The target is bacterial 8-amino-7-oxononanoate synthase, an enzyme of biotin synthesis. The site is one face of a helix and the loop that follows it, and the binder is a nanobody. All structures and effects on binding described here are computed, not measured.

Target sequence: MTPSNAAASLAALRQMRSEPELFERLHRHSRFFLTQAVEAGLDTGDSCDTPVIPCIVGDSIKTLKLSNALLARGINVNPILYPAVPEDQARLRFFVTSCHTEDQIRYTVKTTAEELALLEEGH

Starting nanobody: QVQLQESGGGLVQAGGSLRLSCAVSGSLSQIPFLDWYRQAPGKQRELVASLARGGGTMYADSVKGRFTITRDNAKNTVYLQMNSLKPEDTAVYYCHALRLRPKDDGKIEDYWGQGTQVTVSS

Here is the predicted structure of the unmutated complex.
């Protein structure tokens, strides 16, 4: 079992203790991102509050197409594919730190859900 | 199903300390956040502290530096350590779990405990 990206390094833990306002903002945005994504029907897997949230697509080609479609709409997101994950776990990986506001989070989640729905239609 | 049971409330003098406990039973999968809320008479329920499964915390400004949320994973228990208590902290305190079920029609479920009364006398 691969540890989640929320298993922060010792240096990240020290920073969280020394910069509580930054940590609280990340907590709030991660919580907001997760709730928005789940409401939109995205598969966030076994996500917890980490600033790295997956969107599981389950197909490498579809994941790449989704990544490209999002980039065209101003959303830069990393695809993670076989062999880094099993093929049925192919995913996008969102860094919540790249979203500075709740409106950016809403745009990111809504746009991802729209583009994924188009790809699920096979068109 | 998730069940939450608070304990540790009571009457305490201003400046004192109290520790609330929330025993969590049932499946903890898909529960990224465990929280404490409070509701004073005639006021809206407000978030007091939030603990993420990955260890991150968030606090209301009114309690920052005085309250600490922690978790004992072996006991499936969340704690709220409340120090330097003020009469303004008087409220019913609720344990809360936010369950996300993305593969089950994207459902978001809120689980609440029954609440425990905290009264801070001057």
């Amino acid at each position: 079992m691969t540890p989640s990206n929320a298993a922060a390094s010792l240096a990240a833990l020290r920073q969280m203790r020394s910069e509580p306002e930054l940590f609280e903002r990340l907590h709030r945005h991660s919580r907001f991102f997760l709730t928005q994504a789940v409401e939109a029907g995205l598969d966030t897997g076994d996500s917890c509050d980490t600033p790295v949230i997956p969107c599981i697509v389950g197909d490498s080609i579809k994941t790449l197409k989704l990544s490209n479609a999002l980039l065209a709409r101003g959303i830069n997101v990393n695809p993670i594919l076989y062999p880094a994950v099993p093929e049925d776990q192919a995913r996008l990986r969102f860094f919540v730190t790249s979203c500075h506001t709740e409106d950016q989070i809403r745009y990111t989640v809504k746009t991802t859900a729209e583009e994924l729905a188009l790809l699920e239609e096979g068109h | 199903q998730v069940q939450l049971q608070e304990s540790g409330g009571g009457l305490v003098q201003a400046g004192g300390s109290l520790r609330l406990s929330c025993a969590v039973s049932g499946s903890l999968s898909q529960i990224p956040f465990l929280d404490w809320y409070r509701q004073a008479p005639g006021k809206q329920r407000e978030l007091v502290a939030s603990l993420a499964r990955g260890g991150g915390t968030m606090y209301a400004d009114s309690v920052k530096g005085r309250f600490t949320i922690t978790r004992d994973n072996a006991k499936n228990t969340v704690y709220l350590q409340m120090n330097s208590l003020k009469p303004e902290d008087t409220a019913v305190y609720y344990c809360h779990a936010l369950r996300l079920r993305p593969k089950d029609d994207g459902k978001i479920e809120d689980y609440w405990g029954q609440g425990t009364q905290v009264t801070v006398s001057s």

Numbering runs sequentially along each chain, not by an antibody scheme. Substitutions are always in the binder.

## Candidate 1

Binder R53 hydrogen-bonds to the target's D46 backbone and rests on C48, while G56 and L98 only graze the target. What do R53M, G56D and L98I do?

Prediction: They are computed to be unfavorable, with no reliable pose. The new aspartate may repel target D49.

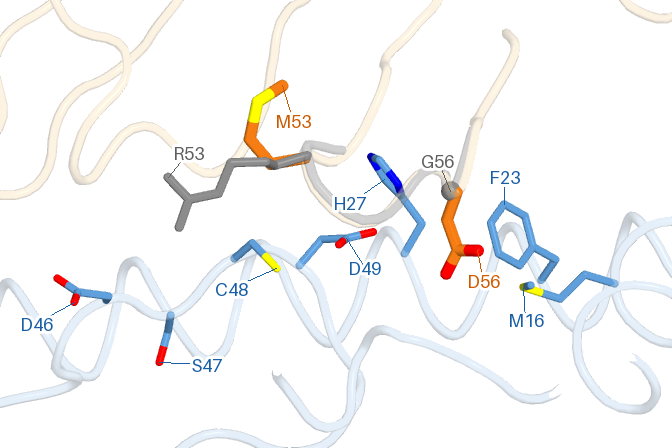
R53M and G56D overlaid on the earlier pose near target D46 to D49, with old side chains gray, new ones orange and target residues blue. Only one of the repeated predictions is pictured each time, with dashes for its possible hydrogen bonds; the discussion ignores those that don't recur across predictions.

## Candidate 2

Binder D35 forms a salt bridge with target R31, while T57 and R101 make little contact. How do D35G, T57H and R101W fare?

Prediction: This set is computed to be unfavorable. No dependable pose emerges, but glycine cannot pair with R31, which may contribute.

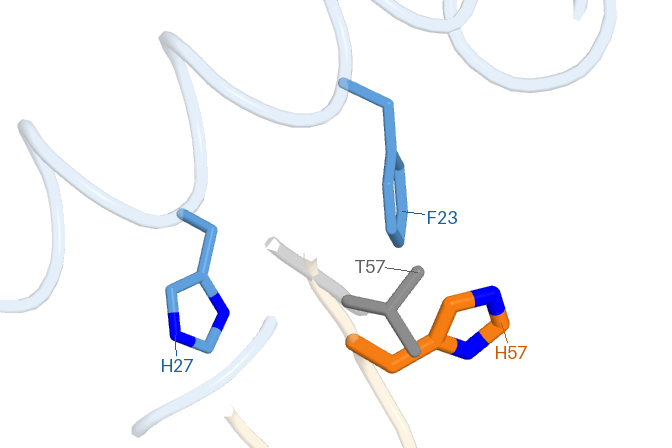
T57H beside target F23 and H27.

## Candidate 3

Binder F33 lies against target H27, R31, L34 and D49, D35 pairs with R31, and L100 covers L34 and V38. What follows from F33I, D35G and L100R?

Prediction: The result is computed to be unfavorable, and the placement is uncertain. Removing a ring and putting charge on a nonpolar patch could both hurt.

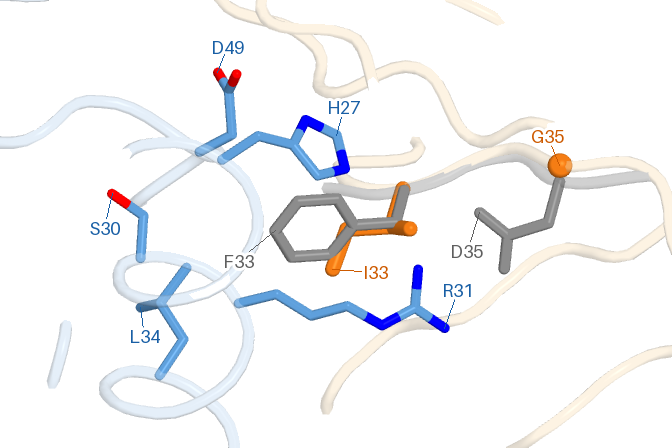
F33I and D35G overlaid on the earlier pose near target H27, R31 and L34.

## Candidate 4

In CDR3, L98 brushes target R31 and T35, and G106 brushes V38 and E39. What happens with L98F and G106P?

Prediction: The pair is computed to be strongly favorable and gives the new running best. The pose shifts, with F98 packing against target R31 and P106 staying peripheral. Binder P32 gains target L34, F33 trades R31 for S30 and C48, and D35 loses its salt bridge. An aromatic ring suits arginine's flat face, and proline may stiffen the loop, but their contributions cannot be separated.

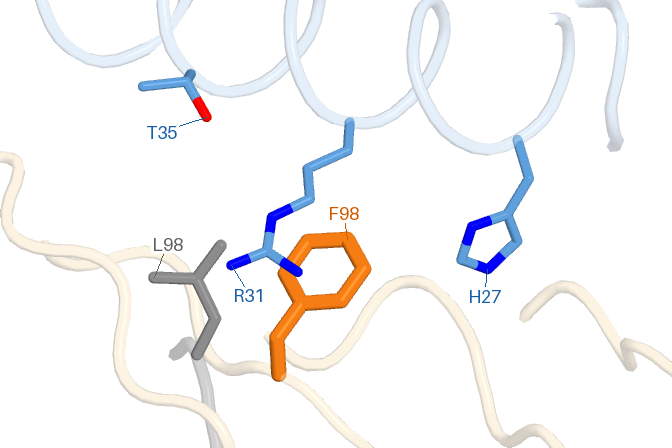
L98F with target H27, R31 and T35.

## Candidate 5

Binder F33 now meets target H27, S30, C48 and T50, F98 meets R31, and P106 skims T35 and E39. How do F33Y, F98M and P106W compare?

Prediction: They are computed to be strongly unfavorable and yield no trustworthy pose. Losing the ring at R31 or crowding the site are possible causes.

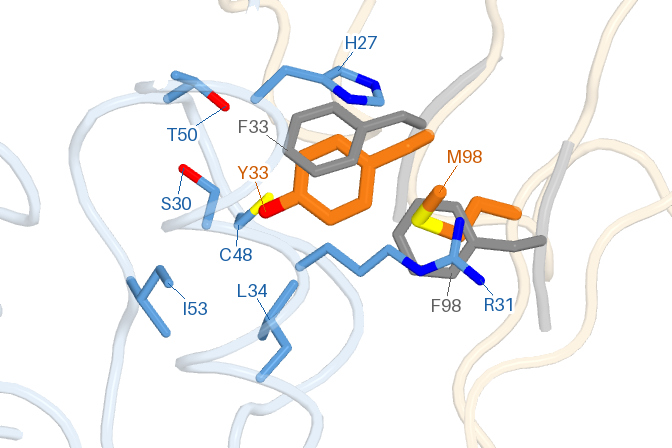
F33Y and F98M overlaid on the earlier pose near target H27, R31 and C48.

## Candidate 6

Binder F33 and F98 hold those same contacts, and Y59 grazes target F23. What about F33L, Y59T and F98I?

Prediction: The combination is computed to be strongly unfavorable, without a settled pose. Branched aliphatic side chains may be poor stand-ins for flat rings.

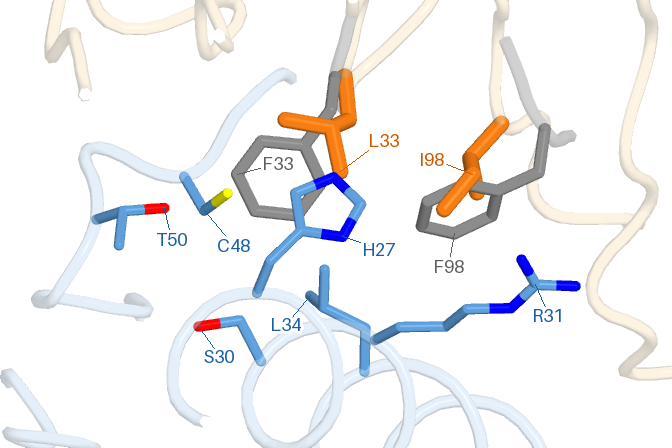
F33L and F98I overlaid on the earlier pose near target H27, S30 and R31.

## Candidate 7

Binder D35 now hydrogen-bonds to target H27, Y59 lies near F23, and D110 forms a salt bridge with R31. What do D35S, Y59F and D110E bring?

Prediction: Their effect is computed to be strongly unfavorable. The pose is unresolved, though both polar contacts may depend on aspartate's exact reach.

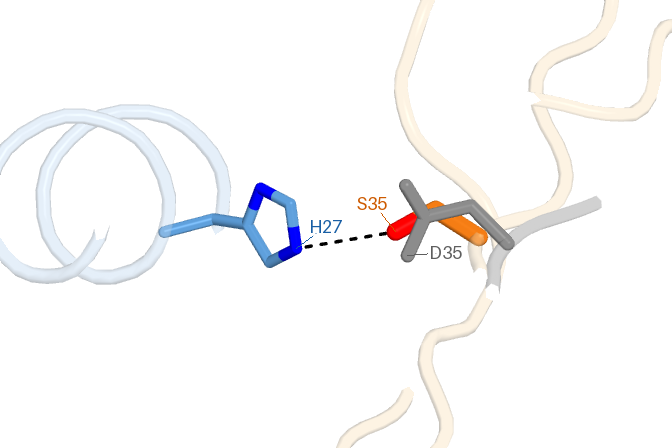
D35S beside target H27.

## Candidate 8

In CDR3, L100 contacts target L34 and V38, I108 contacts R31 and T35, and K103 sits at the rim. How do L100F, K103Q and I108M fare?

Prediction: They are computed to be strongly unfavorable, with no reliable placement. Bulkier or longer side chains may fit poorly against the helix.

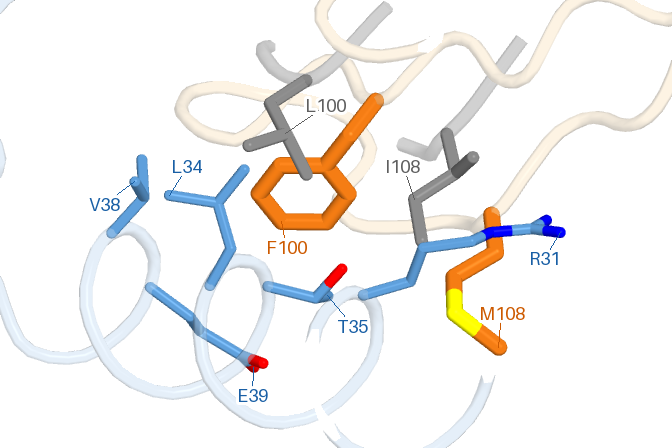
L100F and I108M along target R31, L34, T35 and V38.

## Candidate 9

Binder G56 hydrogen-bonds through its backbone to target D49, R101 brushes V38, and D110 pairs with R31. What results from G56N, R101M and D110E?

Prediction: This candidate is computed to be strongly unfavorable. D110E recurs from candidate 7 and is a suspect, but without a dependable pose the cause stays open.

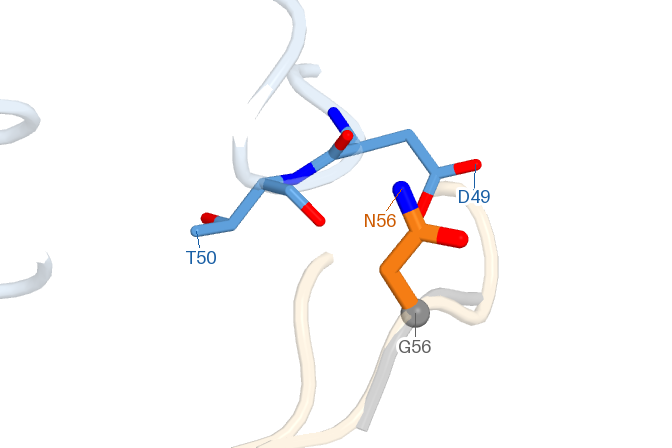
G56N overlaid on the earlier pose near target D49 and T50.

## Candidate 10

Binder D35 bonds to target H27, A52 skims C48 to T50, and L100 rests on L34 and V38. What do D35P, A52V and L100T do?

Prediction: Together they are computed to be strongly unfavorable, leaving the pose uncertain. Proline cannot keep the H27 bond and may distort the strand, while threonine offers less nonpolar surface.

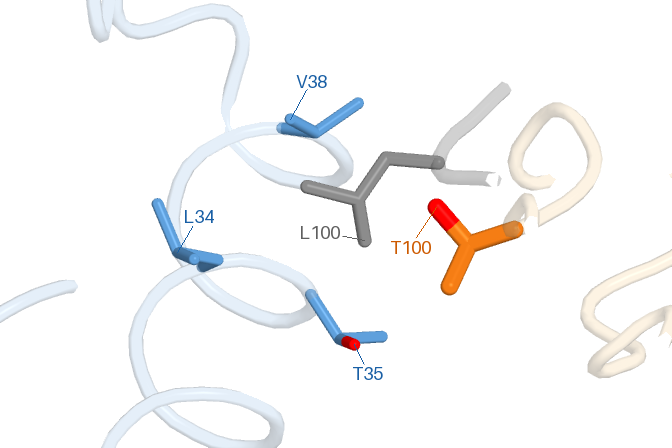
L100T overlaid on the earlier pose near target L34, T35 and V38.

## Candidate 11

Binder R53 bonds to the target's D46 backbone, M58 lies on F23, L26 and T50, and I108 on R31 and T35. How do R53M, M58G and I108T compare?

Prediction: The set is computed to be favorable and joins the running best. M53 rests on target S47, G58 keeps little contact, and T108 hydrogen-bonds to R31 while still touching T35. Binder S50 regains a bond to target H27, and L47 loses E24. Threonine's hydroxyl may suit this polar stretch, and glycine may let CDR2 settle, but no substitution is tested alone.

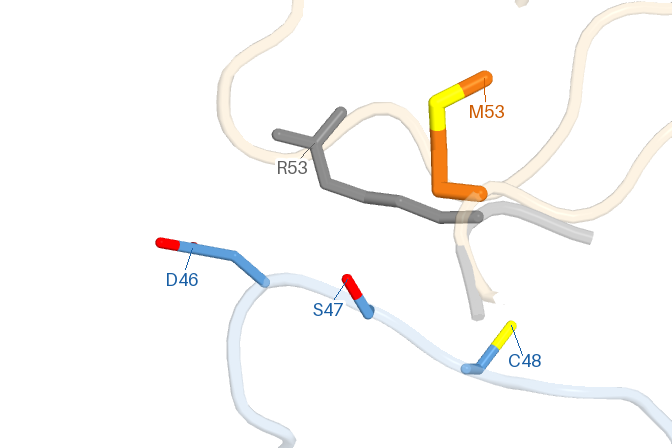
R53M beside target D46, S47 and C48.

## Candidate 12

Binder G54 shares a backbone hydrogen bond with target C48, F98 contacts R31, and L100 spans L34, T35 and V38. What happens with G54P, F98V and L100I?

Prediction: They are computed to be unfavorable. In a shifted pose, V98 still meets R31 and I100 keeps L34 and V38, but the bonds from binder 54 and 56 to target C48 and D49 disappear. Proline, rigid and lacking a backbone NH, plausibly disturbs this pairing of loops.

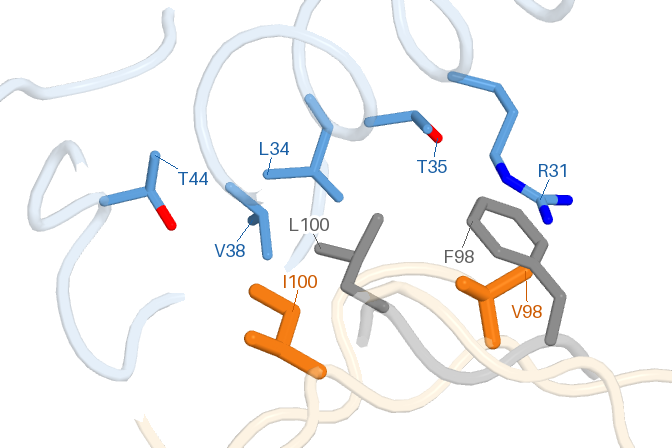
L100I and F98V with target R31, L34 and V38.

## Candidate 13

Binder P32 touches target L34, F98 lies against R31, and R101 grazes V38. What follows from P32I, F98R and R101S?

Prediction: The outcome is computed to be strongly unfavorable, with no credible pose. Arginine at 98 would face target R31, so charge repulsion is a likely factor.

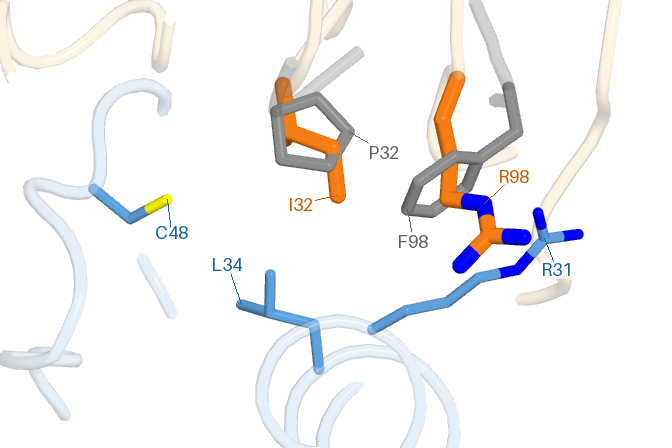
P32I and F98R overlaid on the earlier pose near target R31, L34 and C48.

## Candidate 14

Binder L100 covers target L34, T35 and V38, while P102 hardly reaches V38. How do L100I and P102R fare?

Prediction: The pair is computed to be unfavorable. R102 hydrogen-bonds to target T44 and the G45 backbone, but I100 keeps only L34. Binder G56 also loses target D49, and K103 loses E39, so the losses may outweigh the new bonds.

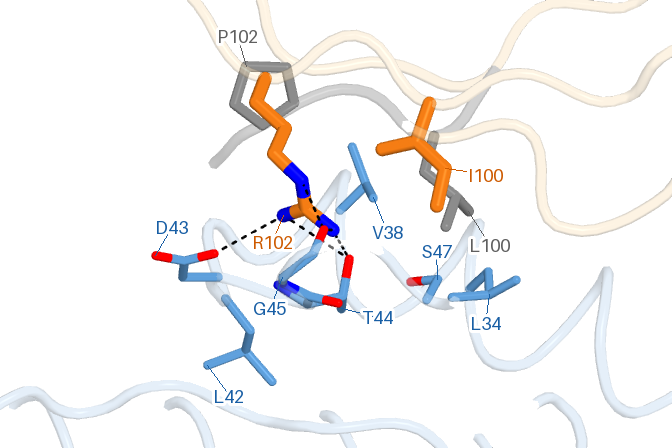
L100I and P102R near target L34, T44 and G45, with the old binder overlaid on the new pose.

## Candidate 15

Binder P32 rests on target L34, with L100 and P102 placed as before. What if P32I accompanies L100I and P102R?

Prediction: The three are computed to be favorable and enter the running best. I32 contacts target S47, I100 contacts V38, and R102 bonds to T44 and G45. Binder F98 gains target L34 and T108 bonds to T35, although D110 loses its salt bridge. Only P32I separates this from candidate 14, so it makes the difference in this setting, perhaps by letting CDR1 sit better against the target loop.

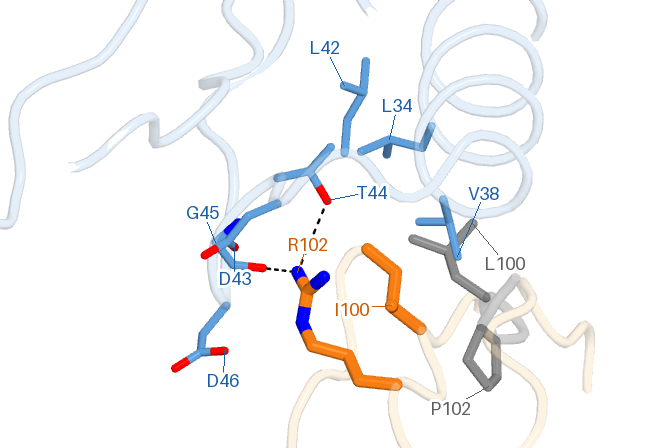
L100I and P102R with target V38, T44 and G45.

## Candidate 16

Binder G56 and Y59 lightly touch target D49 and F23, respectively, and R102 bonds to T44 and G45. What do G56L, Y59F and R102F bring?

Prediction: They are computed to be unfavorable. F102 lies on G45 without either hydrogen bond, and L56 and F59 remain marginal. Binder Q30 loses its bond to target D46, while D110 pairs with R31 again. The lost hydrogen bonds probably cost more than the salt bridge returns.

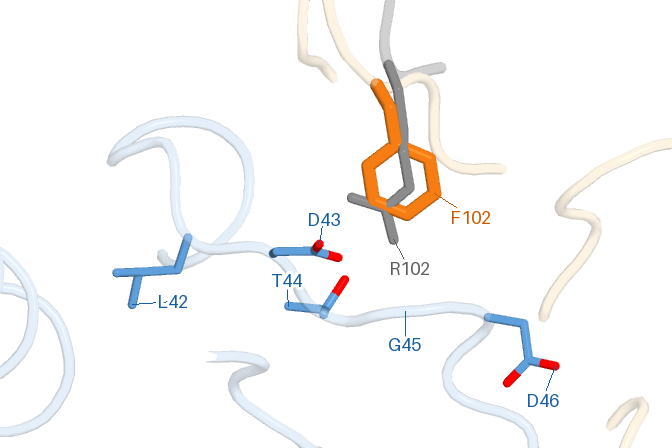
R102F beside target L42 to D46.

## What the target wants

The best design is candidate 15, computed to be strongly favorable relative to the start. It carries P32I, R53M, M58G, L98F, L100I, P102R, G106P and I108T.

Final nanobody: QVQLQESGGGLVQAGGSLRLSCAVSGSLSQIIFLDWYRQAPGKQRELVASLAMGGGTGYADSVKGRFTITRDNAKNTVYLQMNSLKPEDTAVYYCHAFRIRRKDDPKTEDYWGQGTQVTVSS

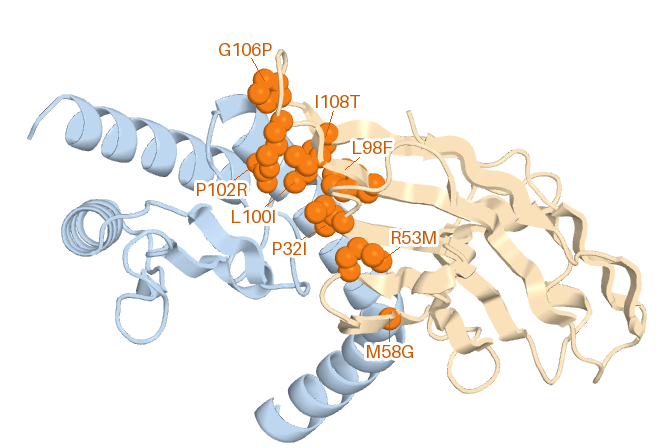
The final complex, with the target pale blue, the binder pale orange and side chains that differ from the start as orange spheres.

Along the helix, the predictions favor phenylalanines at binder 33 and 98, covering target H27, S30, R31 and L34. Around them they favor short polar side chains, with binder D35 and S50 bonding to target H27 and T108 to T35, and a medium aliphatic residue at 100 facing target V38.

At the target loop, they favor glycine at binder 54 for backbone pairing with C48 and glutamine at 30 for a bond to D46. Arginine at binder 102 reaches target T44 and G45, but comes out ahead only alongside isoleucine at 32.

The predictions disfavor replacing binder F33, F98 or D35, lengthening D110, putting proline at 54, and placing a charged, polar or aromatic residue at 100. These substitutions all come in groups, so each warning is an inference.